The target is a DOMON-like domain-containing protein from Alphaproteobacteria: MTLRLPLLPHPDTPCAAVRTIEVELTQLGARRFALRYVVSGNIEAIEMPRHTAGASRADELWRHTCFEAFLRVGERRSYHEFNFAPSGEWNAYRLADYRQGMVREPCAEAPDITTISGGAVRPEEPPLLVLTATIDLERTLLPTDSPWHIGLSAIIEERNGTRSYWALKHPPGEPDFHHPDCFHLELPAARPV

The starting design is a 63-residue minibinder: MKLLRKILAKIAEYFNIDIYMFDRYDKETGEGLLFIVRDNGKEMRLNFKELIEYLEKKFEESQ

In silico complex, binder last:
Amino acid sequence: MTLRLPLLPHPDTPCAAVRTIEVELTQLGARRFALRYVVSGNIEAIEMPRHTAGASRADELWRHTCFEAFLRVGERRSYHEFNFAPSGEWNAYRLADYRQGMVREPCAEAPDITTISGGAVRPEEPPLLVLTATIDLERTLLPTDSPWHIGLSAIIEERNGTRSYWALKHPPGEPDFHHPDCFHLELPAARPV
Amino acid sequence: MKLLRKILAKIAEYFNIDIYMFDRYDKETGEGLLFIVRDNGKEMRLNFKELIEYLEKKFEESQ
């Protein structure tokens, strides 16, 4: 029911500040998922905007600290990309093919982002940053009788300007979360025929 | 919030409980503090007022 999955830092972008990123994925419905990104390490070194009231859709969230999920149904070439920022800003896109035909997905619901940061008051445990979000694609009517392939990733911007790229799996070469290899998690059909 | 964290650390040591303090943000409630307390196998999620009430009760029980 709930999966816990480590994200791996891309070898070309090591991160001294963050020790681990784990993502908890819970399927809430055929096209609904709860995600909980748990970042452990020197959280004070991460560049994070403070939460803004009335958080809305925004583009280019990947320029800063951003948590992402990618969803592809069956053997289709099309897929969805979700971006979740600690500010509460978000977006959802559908793409017709690898990095092609990107448009905003009008049928995605707002993900209800919650972000917490802190830790134990006794300093024997590392601090945490936790972002929760809900993916809700029920209005898209995407097929539920095929497996879903999911990519999970994060971009960590440090206050010193360096960036690290974290994913379930990295393809050879530069970081590329859109690469088919990154859709490493397979979920069985929610409503098989 | 260095002083509050230090005070809570001493309280956690005194009662042998775990206390976590987080800055929390969400769309509906806005900014706030979230406390997580683990006490004798129970885990509780508390705002500041609830934390104070819990600690007061625990202190009274220790008298």
């Amino acid at each position: 029911m709930t999966l816990r999955l480590p994200l791996l830092p891309h070898p070309d972008t090591p991160c001294a500040a963050v020790r681990t990123i784990e993502v908890e994925l819970t399927q809430l419905g055929a096209r609904r998922f709860a995600l909980r990104y748990v970042v452990s390490g020197n959280i004070e070194a991460i560049e994070m905007p403070r939460h803004t009231a009335g958080a809305s859709r925004a583009d280019e969230l990947w320029r800063h600290t951003c948590f992402e999920a990618f969803l592809r149904v069956g053997e289709r070439r099309s897929y969805h990309e979700f971006n979740f920022a600690p500010s509460g800003e978000w977006n959802a896109y559908r793409l017709a093919d690898y990095r092609q035909g990107m448009v905003r997905e009008p049928c995605a619901e707002a993900p209800d982002i919650t972000t917490i940061s802190g830790g134990a008051v006794r300093p024997e445990e590392p601090p945490l940053l936790v972002l929760t979000a809900t993916i809700d694609l029920e209005r898209t009517l995407l097929p539920t009788d095929s497996p879903w392939h999911i990519g999970l990733s994060a971009i960590i911007e440090e206050r010193n300007g360096t960036r690290s790229y974290w994913a379930l799996k990295h393809p050879p070469g530069e970081p590329d979360f859109h690469h088919p290899d990154c859709f490493h998690l397979e979920l069985p059909a929610a409503r098989p025929v | 919030m260095k002083l509050l964290r230090k005070i809570l650390a001493k309280i956690a040591e005194y009662f042998n409980i775990d206390i976590y303090m987080f800055d929390r943000y969400d769309k509906e409630t806005g900014e706030g503090l979230l406390f997580i307390v683990r006490d004798n196998g129970k885990e509780m999620r508390l705002n500041f007022k609830e934390l104070i009430e819990y600690l007061e009760k625990k202190f009274e029980e220790s008298q």

The site centers on the target strand Thr114 to Ser117 and the following loop, which carries Val121, Arg122 and Glu125. The binder's first strand pairs with this stretch through backbone hydrogen bonds, while its first helix rests against target Val121 and Arg122. All structures and binding effects here come from computation, not measurement. Each mutant is built on the best design so far, the current lead.

Swap in Asp23→Pro/Lys27→Thr and the binder is predicted to end up far weaker. Binder Asp23 makes a backbone hydrogen bond with target Ser117, whereas Lys27 only grazes target Ile113. The mutant cannot be placed reliably. Proline lacks an amide hydrogen and plausibly disrupts strand pairing, though its effect is not isolated.

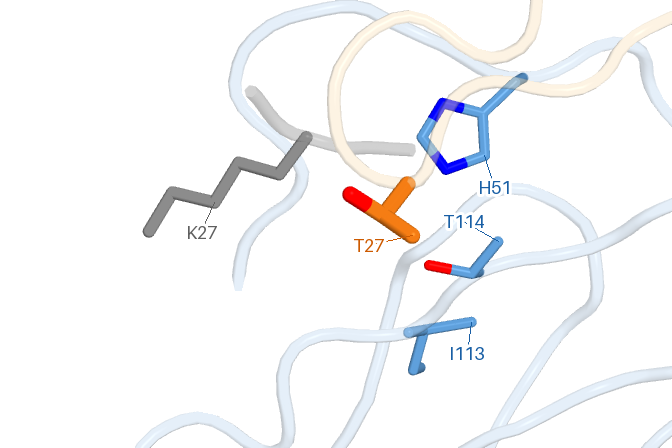
Lys27→Thr overlaid on the earlier pose near target His51, Ile113 and Thr114, with the old side chain gray, the new one orange and the target's residues blue. Each close-up shows one of several predicted models, with close polar atoms joined by dashes; the text goes by what most predictions agree on, which may be fewer bonds.

Consider Asp26→Asn/Lys27→Met, which leaves predicted binding about the same. Binder Asn26 gains hydrogen bonds to target His51 and Ile113 and packs against target Thr114, while Met27 hardly reaches the target. Binder Tyr25 also picks up contacts, yet these additions bring no clear benefit, and the starting design stays.

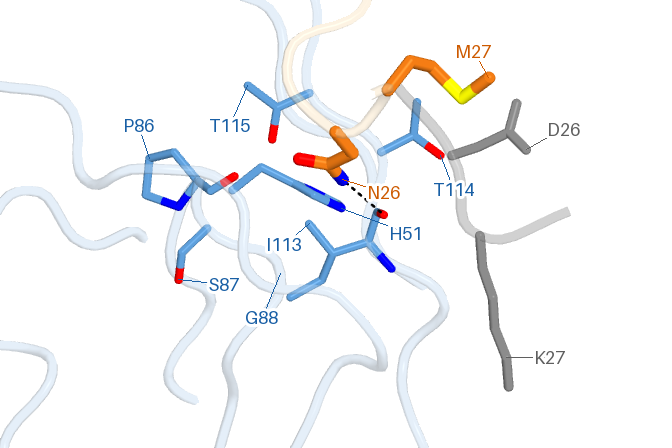
Asp26→Asn/Lys27→Met near target His51, Ile113 and Thr114, with the old binder overlaid on the new pose.

Ile17→Gln/Tyr20→His is computed to be unfavorable for binding. Binder Ile17 only brushes target Arg122, but Tyr20 lies against target Gly119 and Ala120 and hydrogen-bonds to target Glu125. The shorter histidine may miss that acid, although there is no dependable structure to check.

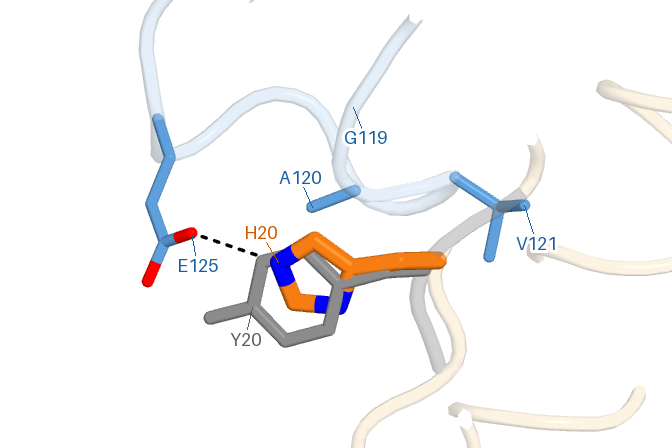
Tyr20→His beside target Gly119, Ala120 and Glu125.

The modelled complex with the Arg24→Glu mutant holds together less tightly than the current lead's. Binder Arg24 rests against target Ile116, and glutamate shortens the side chain and reverses its charge. The mutant's placement is uncertain, so the cause remains open.

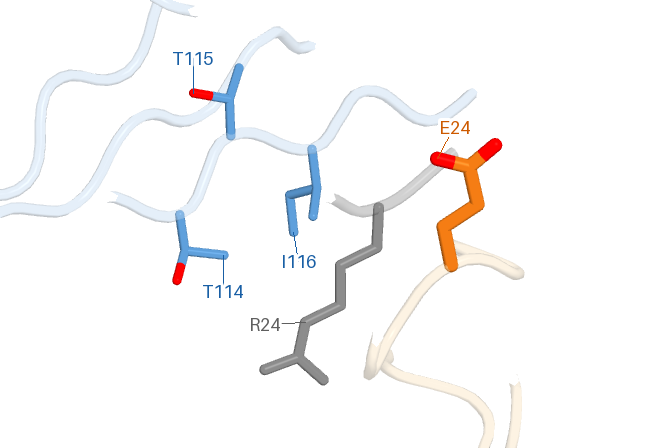
Arg24→Glu beside target Thr114, Thr115 and Ile116.

The Asn16→His/Ile19→Lys mutant is expected to bind far less strongly. Binder Asn16 is peripheral, while Ile19 meets target Val121 through both backbone pairing and packing. No convincing arrangement emerges, perhaps because lysine brings a charge into a nonpolar contact.

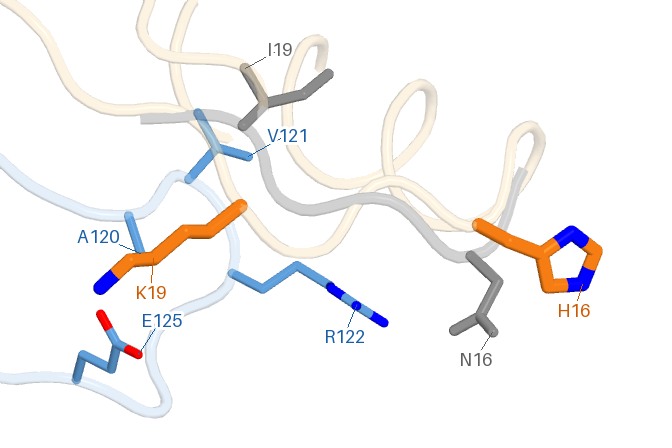
Asn16→His/Ile19→Lys overlaid on the earlier pose near target Val121 and Arg122.

Swap in Tyr20→Phe and predicted binding weakens. The ring still covers target Gly119 and Ala120, but contact with target Glu125 disappears, as does the salt bridge from binder Asp18 to target Arg122. Since only a hydroxyl is removed, its hydrogen bond to Glu125 probably matters.

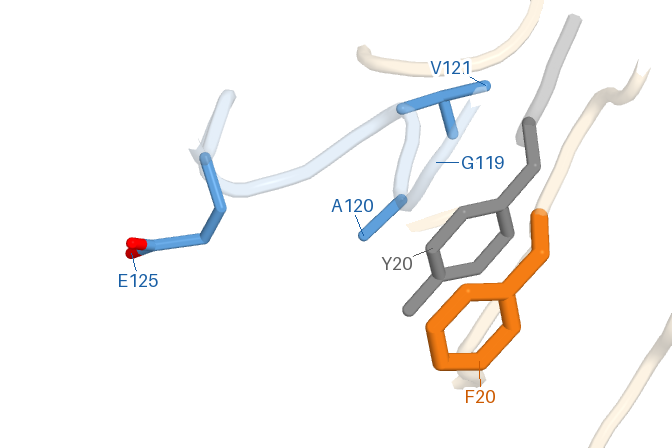
Tyr20→Phe beside target Gly119, Ala120 and Glu125.

Consider Ala9→Leu/Glu13→Asp, which improves predicted binding. Binder Leu9 keeps alanine's contacts with target Val121 and Arg122 and extends to target Pro123. Binder Asp13 forms a salt bridge with Arg122, which the longer glutamate scarcely touched. Added nonpolar surface and a better-placed charge may both help, and both edits carry forward.

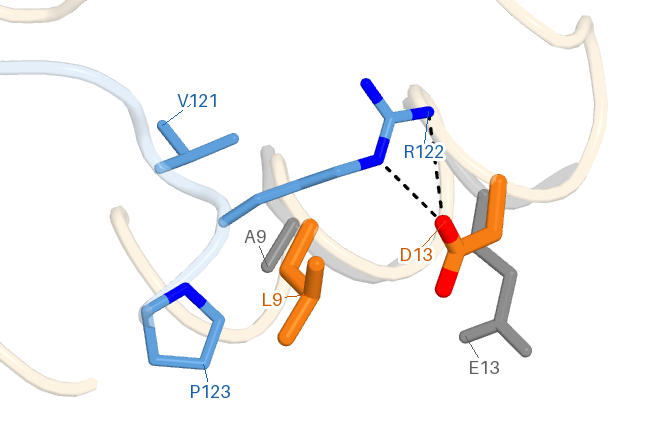
Ala9→Leu/Glu13→Asp beside target Val121, Arg122 and Pro123.

Ala12→Thr/Asp26→Glu is strongly unfavorable for computed binding. In the current lead, binder Ala12 hydrogen-bonds through its backbone to target Arg122, and Asp26 has no lasting target contact. The mutant has no trustworthy placement. Threonine, branched and less suited to helices, might crowd that close approach.

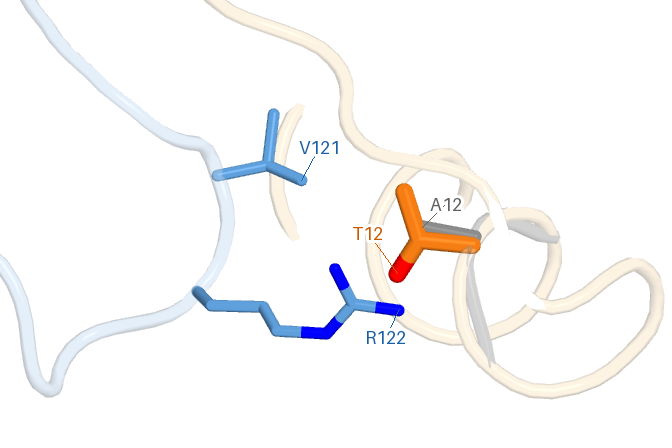
Ala12→Thr overlaid on the earlier pose near target Val121 and Arg122.

The complex with the Arg5→Ile/Phe22→His mutant is predicted to be far looser than the current lead's. Binder Arg5 hydrogen-bonds to the backbone of target Ala120, and binder Phe22 spreads over target Ile116 to Gly119 and Leu128. Isoleucine's side chain cannot donate a hydrogen bond, and histidine is smaller and more polar than phenylalanine. With the new geometry unresolved, either could be responsible.

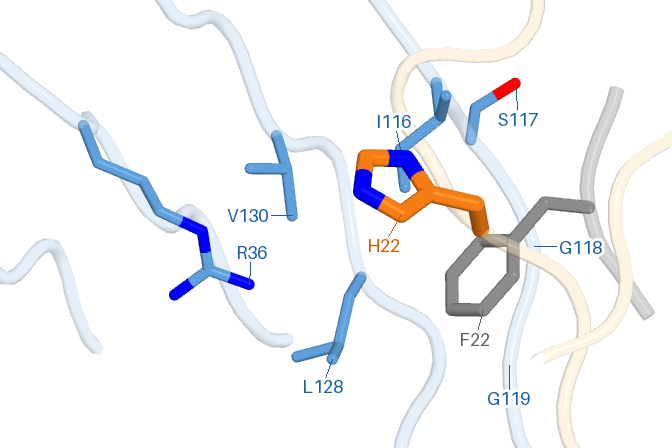
Phe22→His overlaid on the earlier pose near target Ile116, Gly118 and Leu128.

The Tyr20→Glu/Phe22→Tyr mutant is expected to bind much less strongly. Binder Glu20 loses the hydrogen bond to target Glu125 and may repel that acid. Binder Tyr22 keeps the contacts along target Ile116 to Gly119 but loses target Leu128, possibly because a hydroxyl suits that nonpolar neighbor poorly.

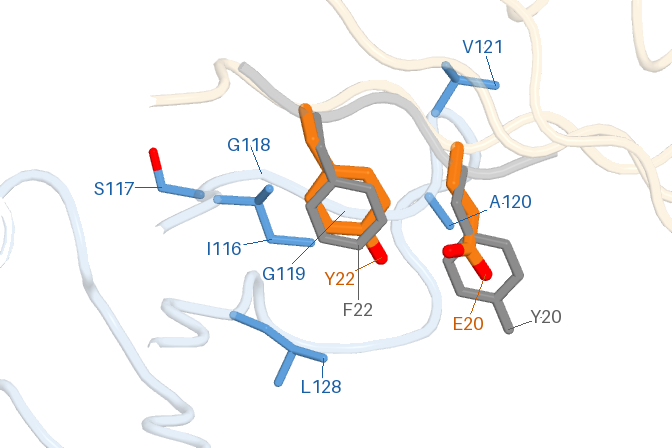
Tyr20→Glu/Phe22→Tyr beside target Ile116, Gly119, Ala120 and Leu128.

Swap in Asp18→Ser/Glu31→Arg and the modelled binder ends up weaker. Binder position 18 trades its salt bridge with target Arg122 for a hydrogen bond to target Glu125, and Arg31 finds no steady partner. The binder shifts, gaining some contacts but breaking the backbone bond from its Asp23 to target Ser117. The losses apparently outweigh the gains.

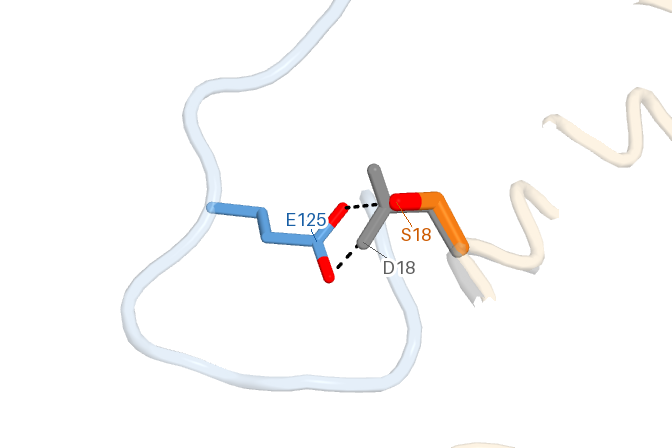
Asp18→Ser near target Glu125, with the old binder overlaid on the new pose.

Consider Met21→Ile/Asp23→Leu, which strengthens computed binding. These binder positions retain their backbone bonds to target Gly119 and Ser117, respectively, and Ile21 adds packing against target Val121. Both new residues also generally suit strands better than those they replace, which may steady the pairing. The two edits join the current lead.

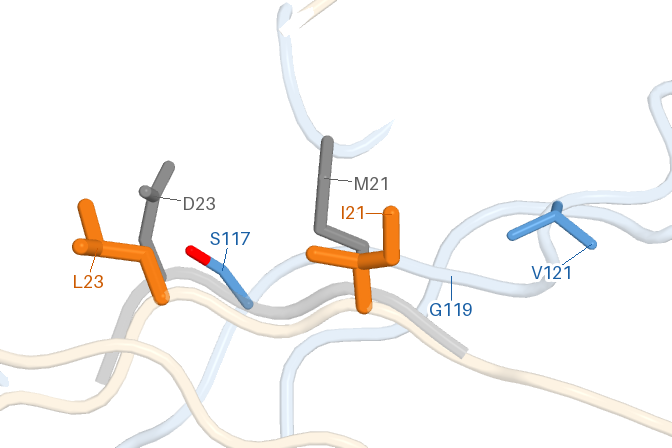
Met21→Ile/Asp23→Leu beside target Ser117, Gly119 and Val121.

Ile17→Val/Phe22→Leu is predicted to be highly unfavorable. Binder Val17 preserves the backbone hydrogen bond to target Arg122. Binder Leu22 still touches target Ile116 and Gly118 but gives up Ser117, Gly119 and Leu128, suggesting that a flat ring covers this glycine-rich surface better.

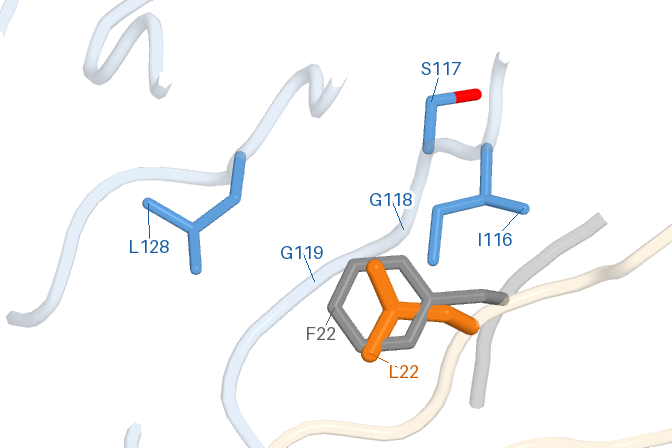
Phe22→Leu beside target Ile116 to Gly119 and Leu128.

The computed complex with the Leu8→Phe/Ile21→Asn mutant is much less tight than the current lead's. Binder Leu8 skims target Val121, and binder Ile21 packs against it. Phenylalanine could crowd this spot, and asparagine makes it more polar, but no reliable structure distinguishes these explanations.

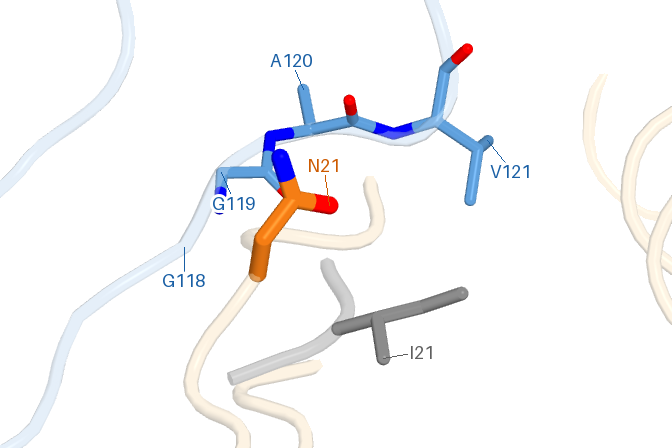
Ile21→Asn overlaid on the earlier pose near target Gly119 and Val121.

The Arg24→Glu mutant, now made from the current lead, is expected to bind about as strongly as that lead. Glutamate leans on target Ile116 just as arginine does, and the edit is not kept. The same edit lowered predicted binding in the starting design, so its effect seems to depend on the surrounding sequence.

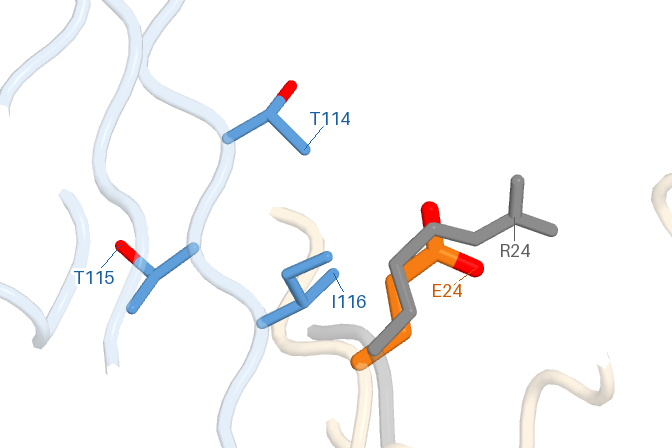
Arg24→Glu near target Thr114, Thr115 and Ile116.

Swap in Asp26→Thr and the binder is predicted to end up stronger. Aspartate has no steady target contact, whereas threonine, a good strand former, packs against target Thr114. Elsewhere, binder Tyr20 and Glu31 gain packing on target Glu125 and His51, respectively. These gains seem to outweigh some lost packing by binder Phe22 and Leu34 and the approach of binder Glu28 to the like-charged target Asp112. The edit is kept.

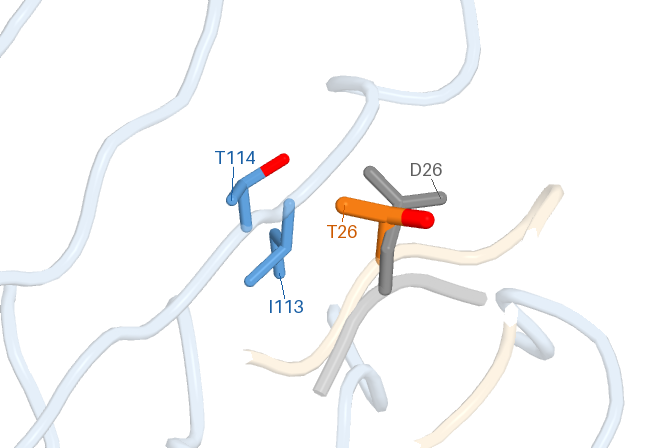
Asp26→Thr beside target Ile113 and Thr114.

The best design overall carries Ala9→Leu/Glu13→Asp/Met21→Ile/Asp23→Leu/Asp26→Thr and is predicted to bind far better than the start: MKLLRKILLKIADYFNIDIYIFLRYTKETGEGLLFIVRDNGKEMRLNFKELIEYLEKKFEESQ

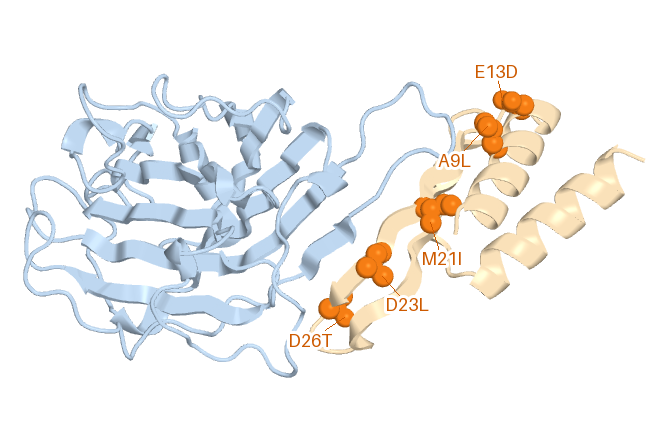
The whole final complex, with the target pale blue, the binder pale orange and side chains that differ from the start as orange spheres.

For this target, the predictions favor a binder strand whose positions 19, 21, 23 and 25 pair with the backbone of target Val121, Gly119, Ser117 and Thr115. Along that binder strand they prefer nonpolar residues at 19, 21 and 23, tyrosine with its hydroxyl at 20, phenylalanine at 22 and threonine at 26. They also favor surrounding target Val121 with binder Arg5, Leu9, Ile19 and Ile21, and meeting target Arg122 with binder Asp13 and Asp18. Of these preferences, only Tyr20 and Thr26 rest on single edits.

The predictions argue against proline in the binder's pairing strand, polar residues at 19 or 21, extra bulk at 8 or 12, and replacing Arg5, Asp18 or Phe22, although each of these warnings is inferred from paired edits.